Designing a minibinder for a Streptomyces pentapeptide repeat protein

The binder covers a surface made mostly of loops, with a short stretch of helix, on a pentapeptide repeat-containing protein from Streptomyces. Exposed hydrophobic and aromatic side chains lie there among charged and polar ones. All structures and binding outcomes here come from computer modelling, not from measurement.

Target sequence: MFLSAADLRAADLRGVVMKGSILSTADMCGAWLADARCDGAVMYRVDLRGAILNDATFVETMLDGADLRETSGLTAQQFASAFIDAETRLPDDLAHDPWVAARLTDCIAWAEGNHTKRCPPPTPRPQLPTSASM

Starting binder, 91 residues: MSLLSRGFSKEDVEAAKRLSRRLYNRMKHGDLPEPALRFYIRFMSILFGPRAERIVREIRRYMEDRSLSDEEYGERIARSIKRLLRMLEAA

A model of the two together, with the target as the first chain:
């Protein structure tokens, strides 16, 4: 579905399947997206500030330049397979998350013409040392 | 007629370019993601209308041609994507 620049502020989109949708620059501030399936959608520079994203999926979603500040329900795992860039704005807890940072690094490397990568894989969770492994 | 004069924004064109480059790389390296390709040709048809019809029909024909090896399929689709990307770059 073509929804570029759409006004979807505070829209009830719970459980909506947006696979194959084009939402470039859509205003989705405060939208209700719990359980929404955004996999493979183009969400380039969408405004999602204040959106509710519990259990939404973003597998291979283009989130370059998206504004995700003040969202609720987001986890680092939701970004492991998403495409993000340096302009993607994240809520404070995810802006410092090492898994999200690792994903951004992978996305930047792939976008800069790393021709040996076939597909941007899910970024694995960074392994942290534990006292048991010492 | 430019894509901007048809009411598509610079952001729509840039998203399409990014999608085209990603899909080109996938086809060139043997990752043959048919659902992503079906979405892609729909997006190109929305953007270009009749101007893309010949290339979109060509891609569909390759997707349905059981006589193509995976290598031939990937190379031909990648070439068609590159032509669509050139159209986006001229837009």
């Amino acid at each position: 579905m073509f929804l570029s620049a759409a006004d979807l502020r505070a829209a009830d989109l719970r459980g909506v399947v947006m696979k194959g949708s084009i939402l470039s620059t859509a205003d989705m501030c405060g939208a209700w997206l719990a359980d929404a399936r955004c996999d493979g959608a183009v969400m380039y520079r969408v405004d999602l500030r204040g959106a509710i994203l519990n259990d939404a999926t973003f597998v291979e979603t283009m989130l370059d330049g998206a504004d995700l500040r003040e969202t609720s329900g987001l986890t680092a795992q939701q970004f492991a397979s998403a495409f993000i860039d340096a302009e993607t704005r994240l809520p404070d807890d995810l802006a410092h998350d090492p898994w999200v940072a690792a994903r951004l690094t992978d996305c930047i490397a792939w976008a800069e013409g790393n021709h040996t990568k076939r597909c941007p894989p899910p970024t694995p969770r960074p392994q942290l040392p534990t006292s048991a492994s010492m | 007629m430019s894509l901007l004069s048809r009411g598509f924004s610079k952001e729509d064109v840039e998203a399409a370019k990014r999608l085209s480059r990603r899909l080109y790389n996938r086809m060139k390296h043997g990752d043959l993601p048919e659902p992503a390709l079906r979405f892609y040709i729909r997006f190109m048809s929305i953007l270009f209308g009749p101007r893309a019809e010949r290339i979109v029909r060509e891609i569909r024909r390759y997707m349905e041609d059981r006589s193509l090896s995976d290598e031939e399929y990937g190379e031909r689709i990648a070439r068609s994507i590159k032509r669509l990307l050139r159209m986006l770059e001229a837009a």

Each trial makes one or more swaps in the working design, the best binder so far, and is judged against it.

What does Phe39Tyr do in the binder's second helix?

Prediction: The modelled interaction gets much stronger. Phe39 lies against the target's Gly20, Ile22 and Val42, while tyrosine keeps Gly20 and moves toward Lys19, Asp39 and Gly40. Its hydroxyl may suit this more polar spot. Elsewhere, binder Asp12 gains a hydrogen bond to target Ser24, and binder Ala15 and Leu19 reach target Met62, though binder Ile46 leaves target Phe2. This becomes the working design.

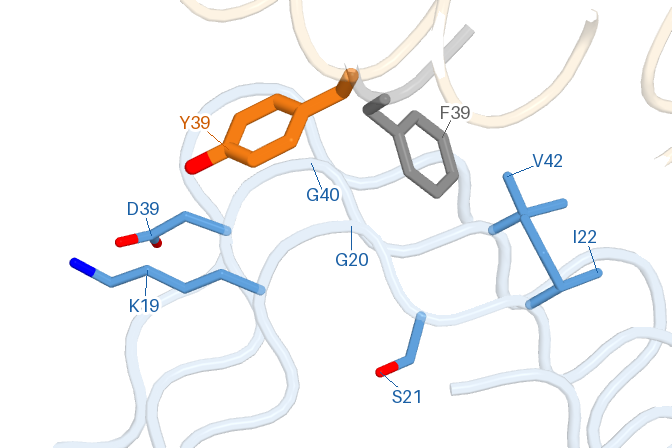
Phe39Tyr near target Lys19, Gly20, Asp39 and Gly40, with the old side chain gray, the new one orange and the target's residues blue. These views use one predicted model apiece and draw its polar contacts as dashes; the description keeps to bonds found in a majority of the models.

How does Glu14Gln fare in the first helix?

Prediction: It is expected to hurt badly. Glu14 rests against the target's Tyr44, but with glutamine the model finds no reliable placement for the binder. The side chains are similar in size, so the lost charge may be responsible.

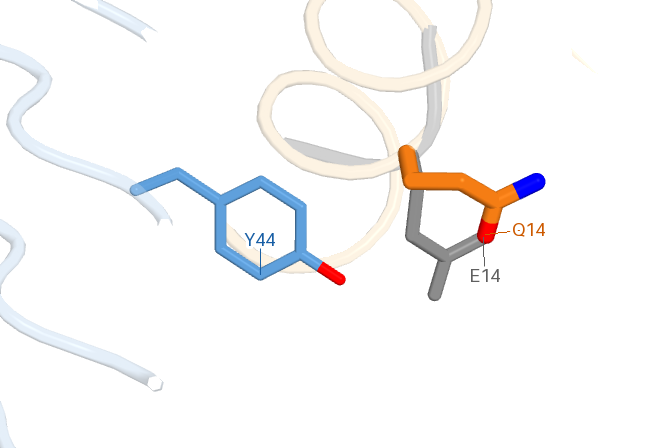
Glu14Gln, overlaid on the earlier pose, beside target Tyr44.

What comes of Asp12Asn + Arg22Tyr + Phe43Leu?

Prediction: The binder is far less likely to bind, by the model. In the working design, Asp12 hydrogen-bonds to target Ser4 and Ser24, Arg22 forms a salt bridge with target Asp64, and Phe43 covers target Ile22 and Val42. The variant has no dependable pose, and the blame cannot be assigned to any one swap.

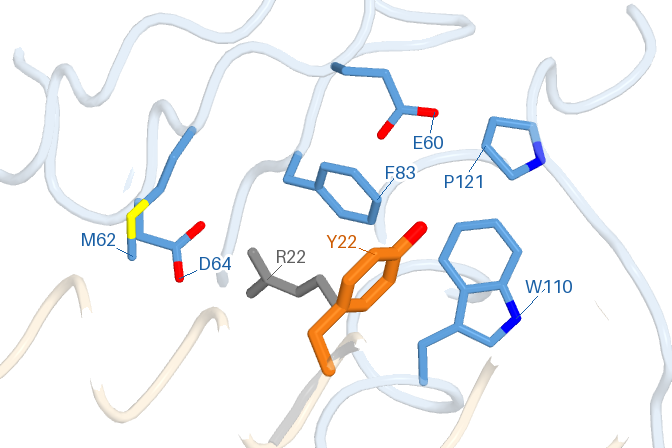
Arg22Tyr, overlaid on the earlier pose, near target Asp64, Phe83 and Trp110.

What about Asp31Leu, in the loop after the first helix?

Prediction: The modelled interaction gets much weaker. Asp31 touches the target's Pro120, which might seem a good partner for leucine, yet the binder's position becomes uncertain. That contact does not explain the loss.

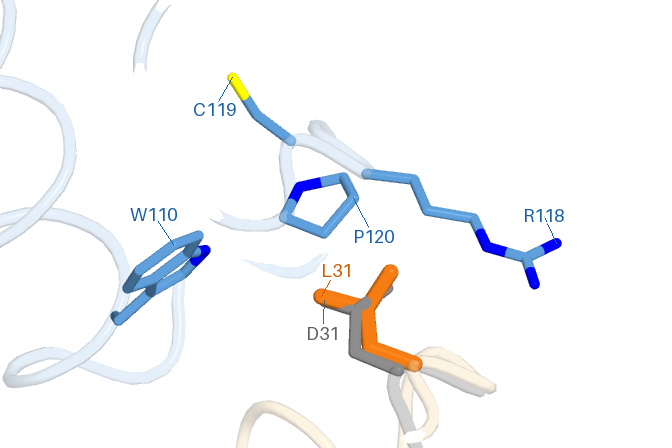
Asp31Leu, overlaid on the earlier pose, near target Trp110, Arg118 and Pro120.

Back in the first helix, what does Ala15Asp do?

Prediction: It is expected to hurt severely, and no convincing pose emerges. Ala15 fits its methyl group against the target's Tyr44 and Met62. A larger, charged group is probably hard to bury there.

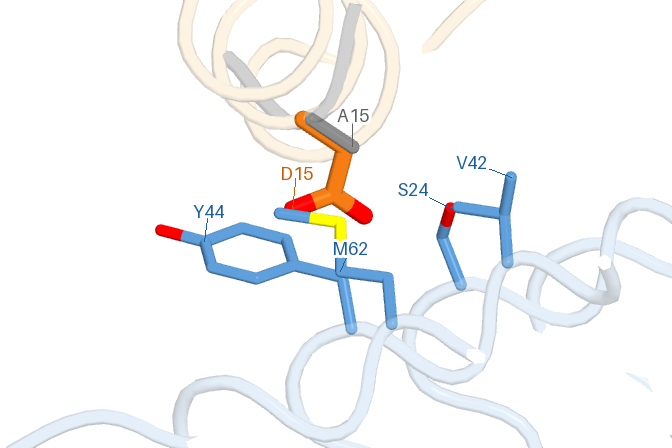
Ala15Asp, overlaid on the earlier pose, beside target Tyr44 and Met62.

How does Asp31Val compare with the working design?

Prediction: By the model, binding is much less likely. Like leucine, valine in place of the aspartate beside target Pro120 leaves no trustworthy pose. Both are hydrophobic, so the binder's loop may need a polar or charged residue here.

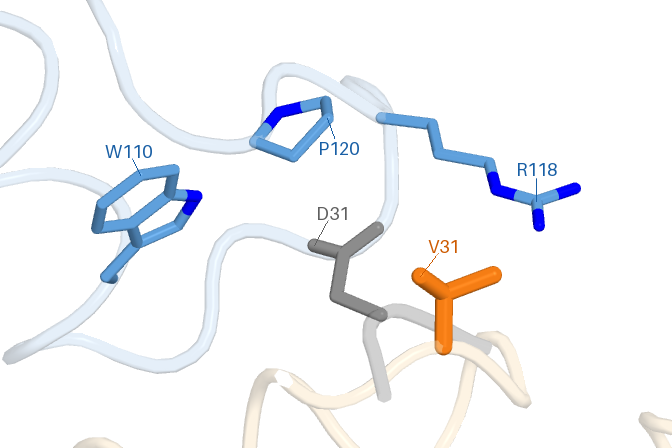
Asp31Val, overlaid on the earlier pose, near target Trp110, Arg118 and Pro120.

What happens with Arg18Lys + Pro35Glu + Arg66Pro?

Prediction: The set is expected to help. Lys18 preserves arginine's salt bridges to the target's Asp64 and Asp85 and its packing against Tyr44 and Met62, and also nestles against Asp64. Binder Glu14 gains a hydrogen bond to target Tyr44. Binder positions 35, in the second helix, and 66, in a loop, make no lasting target contact before or after. No single swap can be credited, and all three enter the working design.

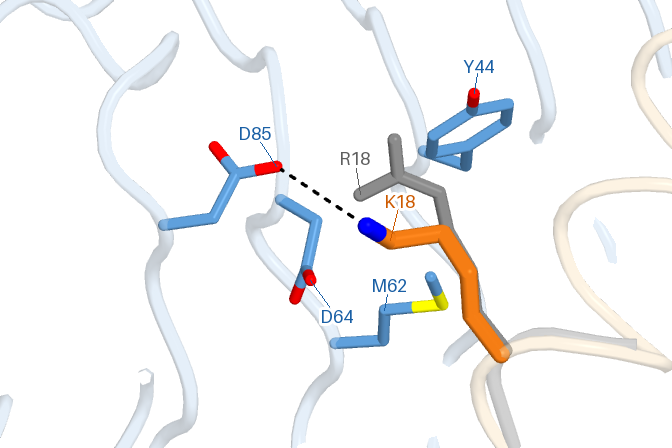
Arg18Lys among target Tyr44, Met62, Asp64 and Asp85.

What is the effect of Ala15Gln?

Prediction: The modelled interaction weakens sharply, with no settled pose. Glutamine is neutral yet fares as aspartate does, so charge alone is an unlikely explanation. The space against target Tyr44 and Met62 seems to call for something small and nonpolar.

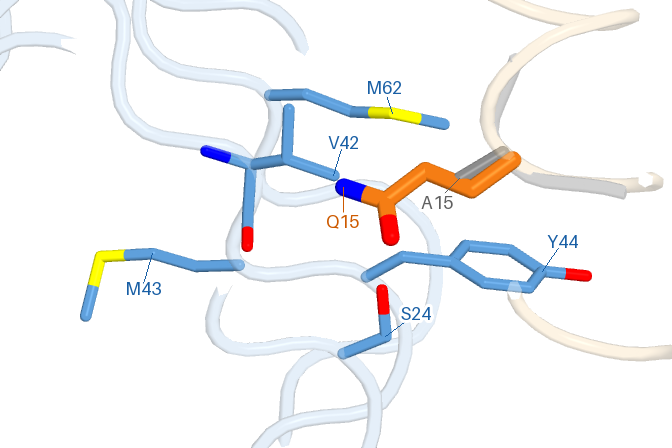
Ala15Gln, overlaid on the earlier pose, near target Val42, Tyr44 and Met62.

What does Arg22Glu do, further along that helix?

Prediction: It is expected to hurt greatly. Arg22 pairs with the target's Asp64 and leans on its Phe83, whereas the glutamate variant cannot be placed with confidence. Reversing the charge plausibly turns attraction to Asp64 into repulsion.

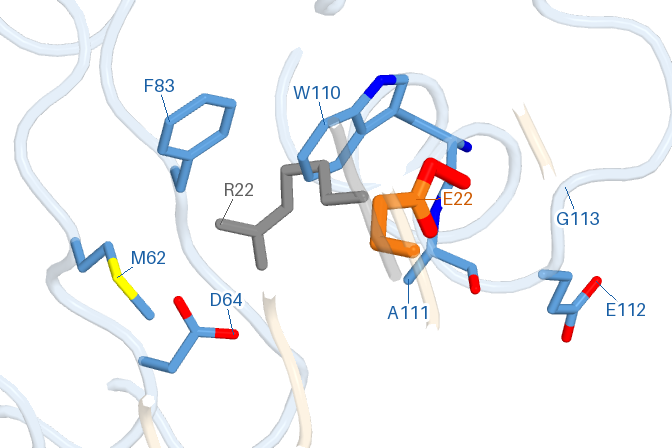
Arg22Glu near target Asp64, Phe83 and Trp110.

And Tyr39Gln, in the second helix?

Prediction: The binder is less likely to bind, by the model. Glutamine still touches the target's Gly20 and Gly40 but gives up Lys19 and Asp39, and binder Arg42 loses its hydrogen bond to the backbone of target Lys19. Taken with the phenylalanine result, this suggests that both tyrosine's ring and its polar tip matter.

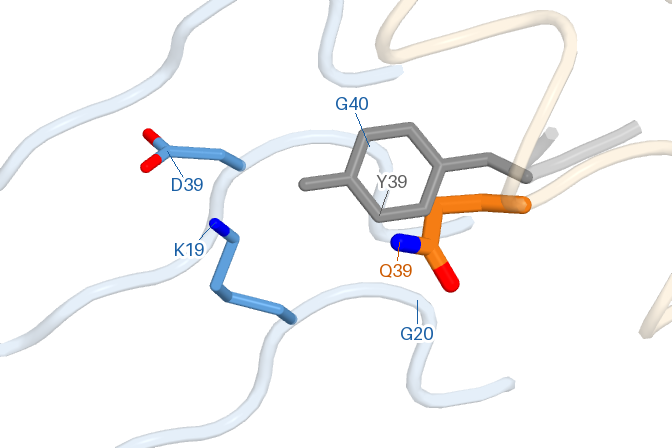
Tyr39Gln beside target Lys19, Gly20, Asp39 and Gly40.

How does Glu11Asp fare, early in the first helix?

Prediction: The modelled interaction is essentially unchanged. The shorter acid keeps the salt bridge to target Arg45 and still lies against target Thr25 and Tyr44. Binder Arg22 and Asp31 pick up target Trp110, while binder Glu14 loses its hydrogen bond to target Tyr44. The working design keeps Glu11.

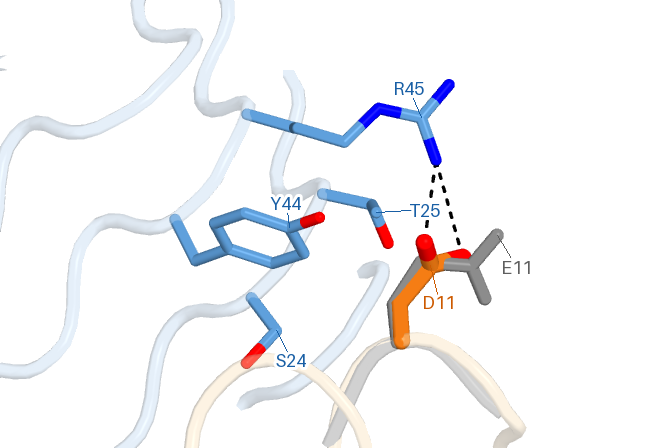
Glu11Asp near target Thr25, Tyr44 and Arg45.

What about Asp12Glu next door?

Prediction: It is expected to hurt a great deal, and the pose becomes unreliable. Asp12 touches the target's Phe2 and hydrogen-bonds to its Ser4 and Ser24. Glutamate has the same charge, so its extra length probably spoils the fit to the serines.

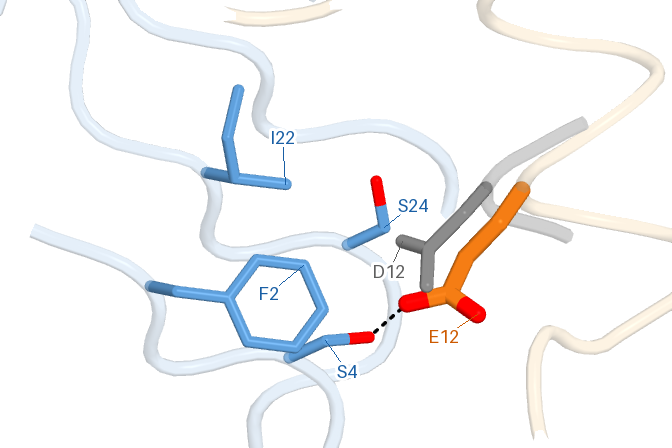
Asp12Glu near target Phe2, Ser4 and Ser24.

What follows from Gly7Arg + Asp12Asn + Pro33Arg?

Prediction: The modelled interaction gets weaker. Asn12 holds on to both target serines but loses target Phe2. Binder Phe8 also leaves that ring, which binder Arg7 and Ile46 now touch, whereas Gly7 has no steady partner. Where Pro33 only grazes target Glu60, Arg33 forms a salt bridge with it and reaches target Thr123. The added contacts bring no net benefit, and the effects of the swaps cannot be separated.

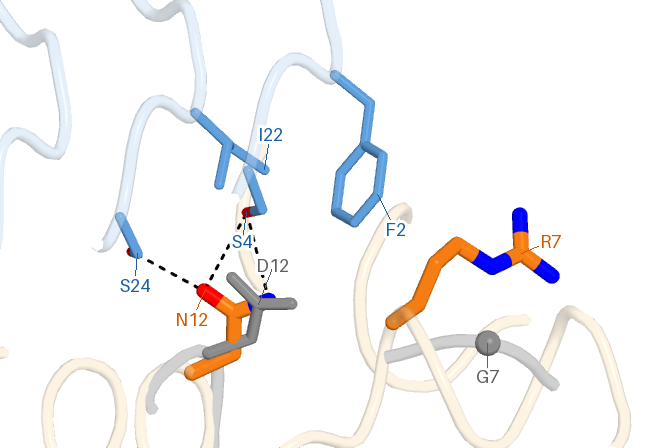
Asp12Asn and Gly7Arg near target Phe2, Ser4, Ile22 and Ser24.

What does Asp12Glu + Leu19Tyr + Asn25Tyr do to the first helix?

Prediction: By the model, the binder is much less likely to bind. Glu12 hydrogen-bonds to target Ser4 but misses Ser24. Tyr19 presses on target Val42, which leucine only brushes. Tyr25 lies against target Trp110 and Gly113 without asparagine's hydrogen bond to the Trp110 backbone. Binder Ala15 and Lys18 lose target Met62, and binder Glu14 loses its hydrogen bond to target Tyr44. Asp12Glu is harmful alone, so the tyrosines' own effects remain unclear.

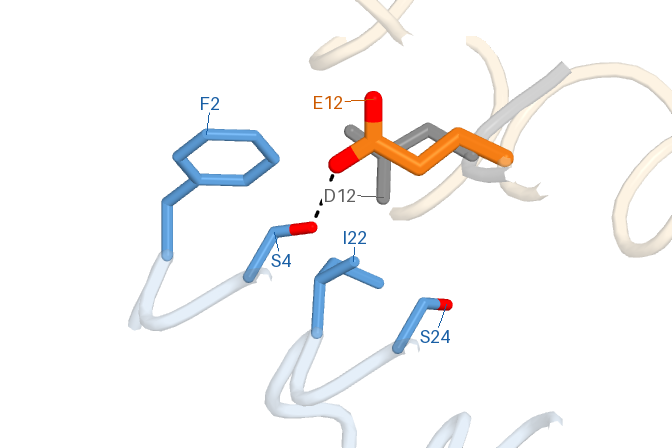
Asp12Glu beside target Phe2, Ser4, Ile22 and Ser24.

What does Phe8Tyr do in the loop before that helix?

Prediction: It is expected to make little difference. Either ring sits against the target's Phe2, and the hydroxyl finds no new partner. The working design keeps Phe8.

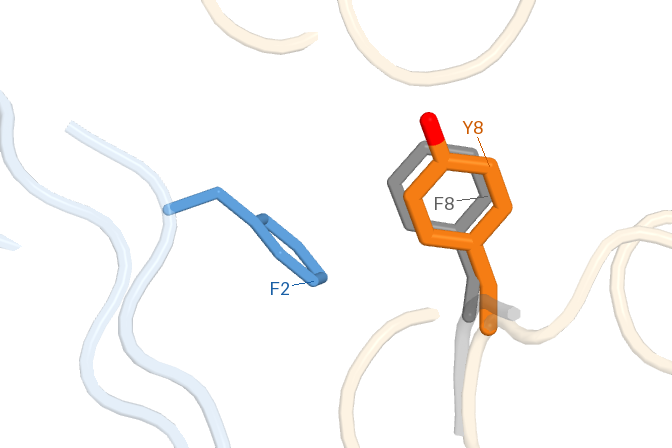
Phe8Tyr beside target Phe2.

How does Asp12Leu fare?

Prediction: The modelled interaction gets far weaker. Leucine cannot hydrogen-bond to target Ser4 and Ser24, and the binder shifts, putting it against target Gly20 and Ile22. Binder Glu14 loses its hydrogen bond to target Tyr44, and binder Ala15 and Lys18 come off target Met62. Asp12 seems to help hold the whole helix in register.

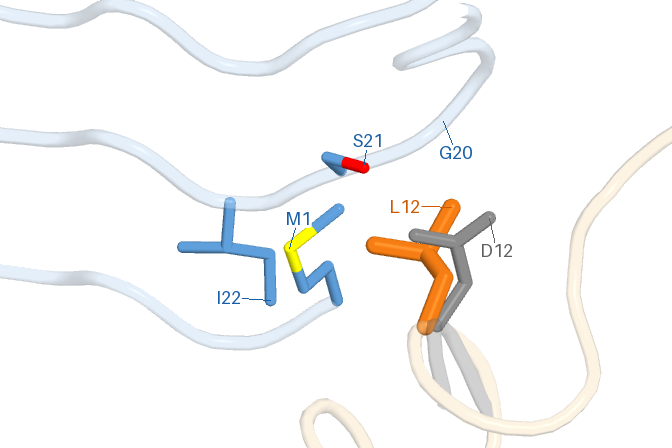
Asp12Leu, with the old binder overlaid on the new pose, near target Gly20, Ser21 and Ile22.

The best design overall carries Arg18Lys + Pro35Glu + Phe39Tyr + Arg66Pro. It has a confidently modelled interface and is predicted to bind much better than the starting binder.

Final sequence: MSLLSRGFSKEDVEAAKKLSRRLYNRMKHGDLPEEALRYYIRFMSILFGPRAERIVREIRRYMEDPSLSDEEYGERIARSIKRLLRMLEAA

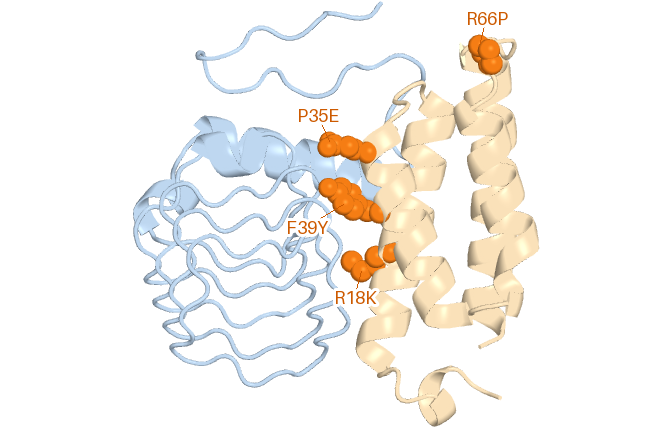
The final complex, with the target pale blue, the binder pale orange and the side chains that differ from the start as orange spheres.

For this target, the predictions favor a first helix with acids at its start and bases further along. Binder position 11 takes either acid opposite target Arg45, position 12 prefers aspartate against target Ser4 and Ser24, and position 14 prefers glutamate beside target Tyr44 and Arg45. Alanine suits the close fit of position 15 against target Tyr44 and Met62. Binder Lys18 and Arg22 meet the acidic patch of target Asp64 and Asp85.

Aromatic rings complete the modelled interface: binder Tyr39 over target Lys19, Gly20, Asp39 and Gly40, either phenylalanine or tyrosine at binder position 8 against target Phe2, and binder Phe43, never swapped alone, over target Ile22 and Val42.

In the binder, the predictions argue against lengthening Asp12 or making it hydrophobic, neutralizing Glu14, putting larger polar residues at 15, reversing the charge at 22, placing hydrophobic residues at 31, and giving up the tyrosine at 39.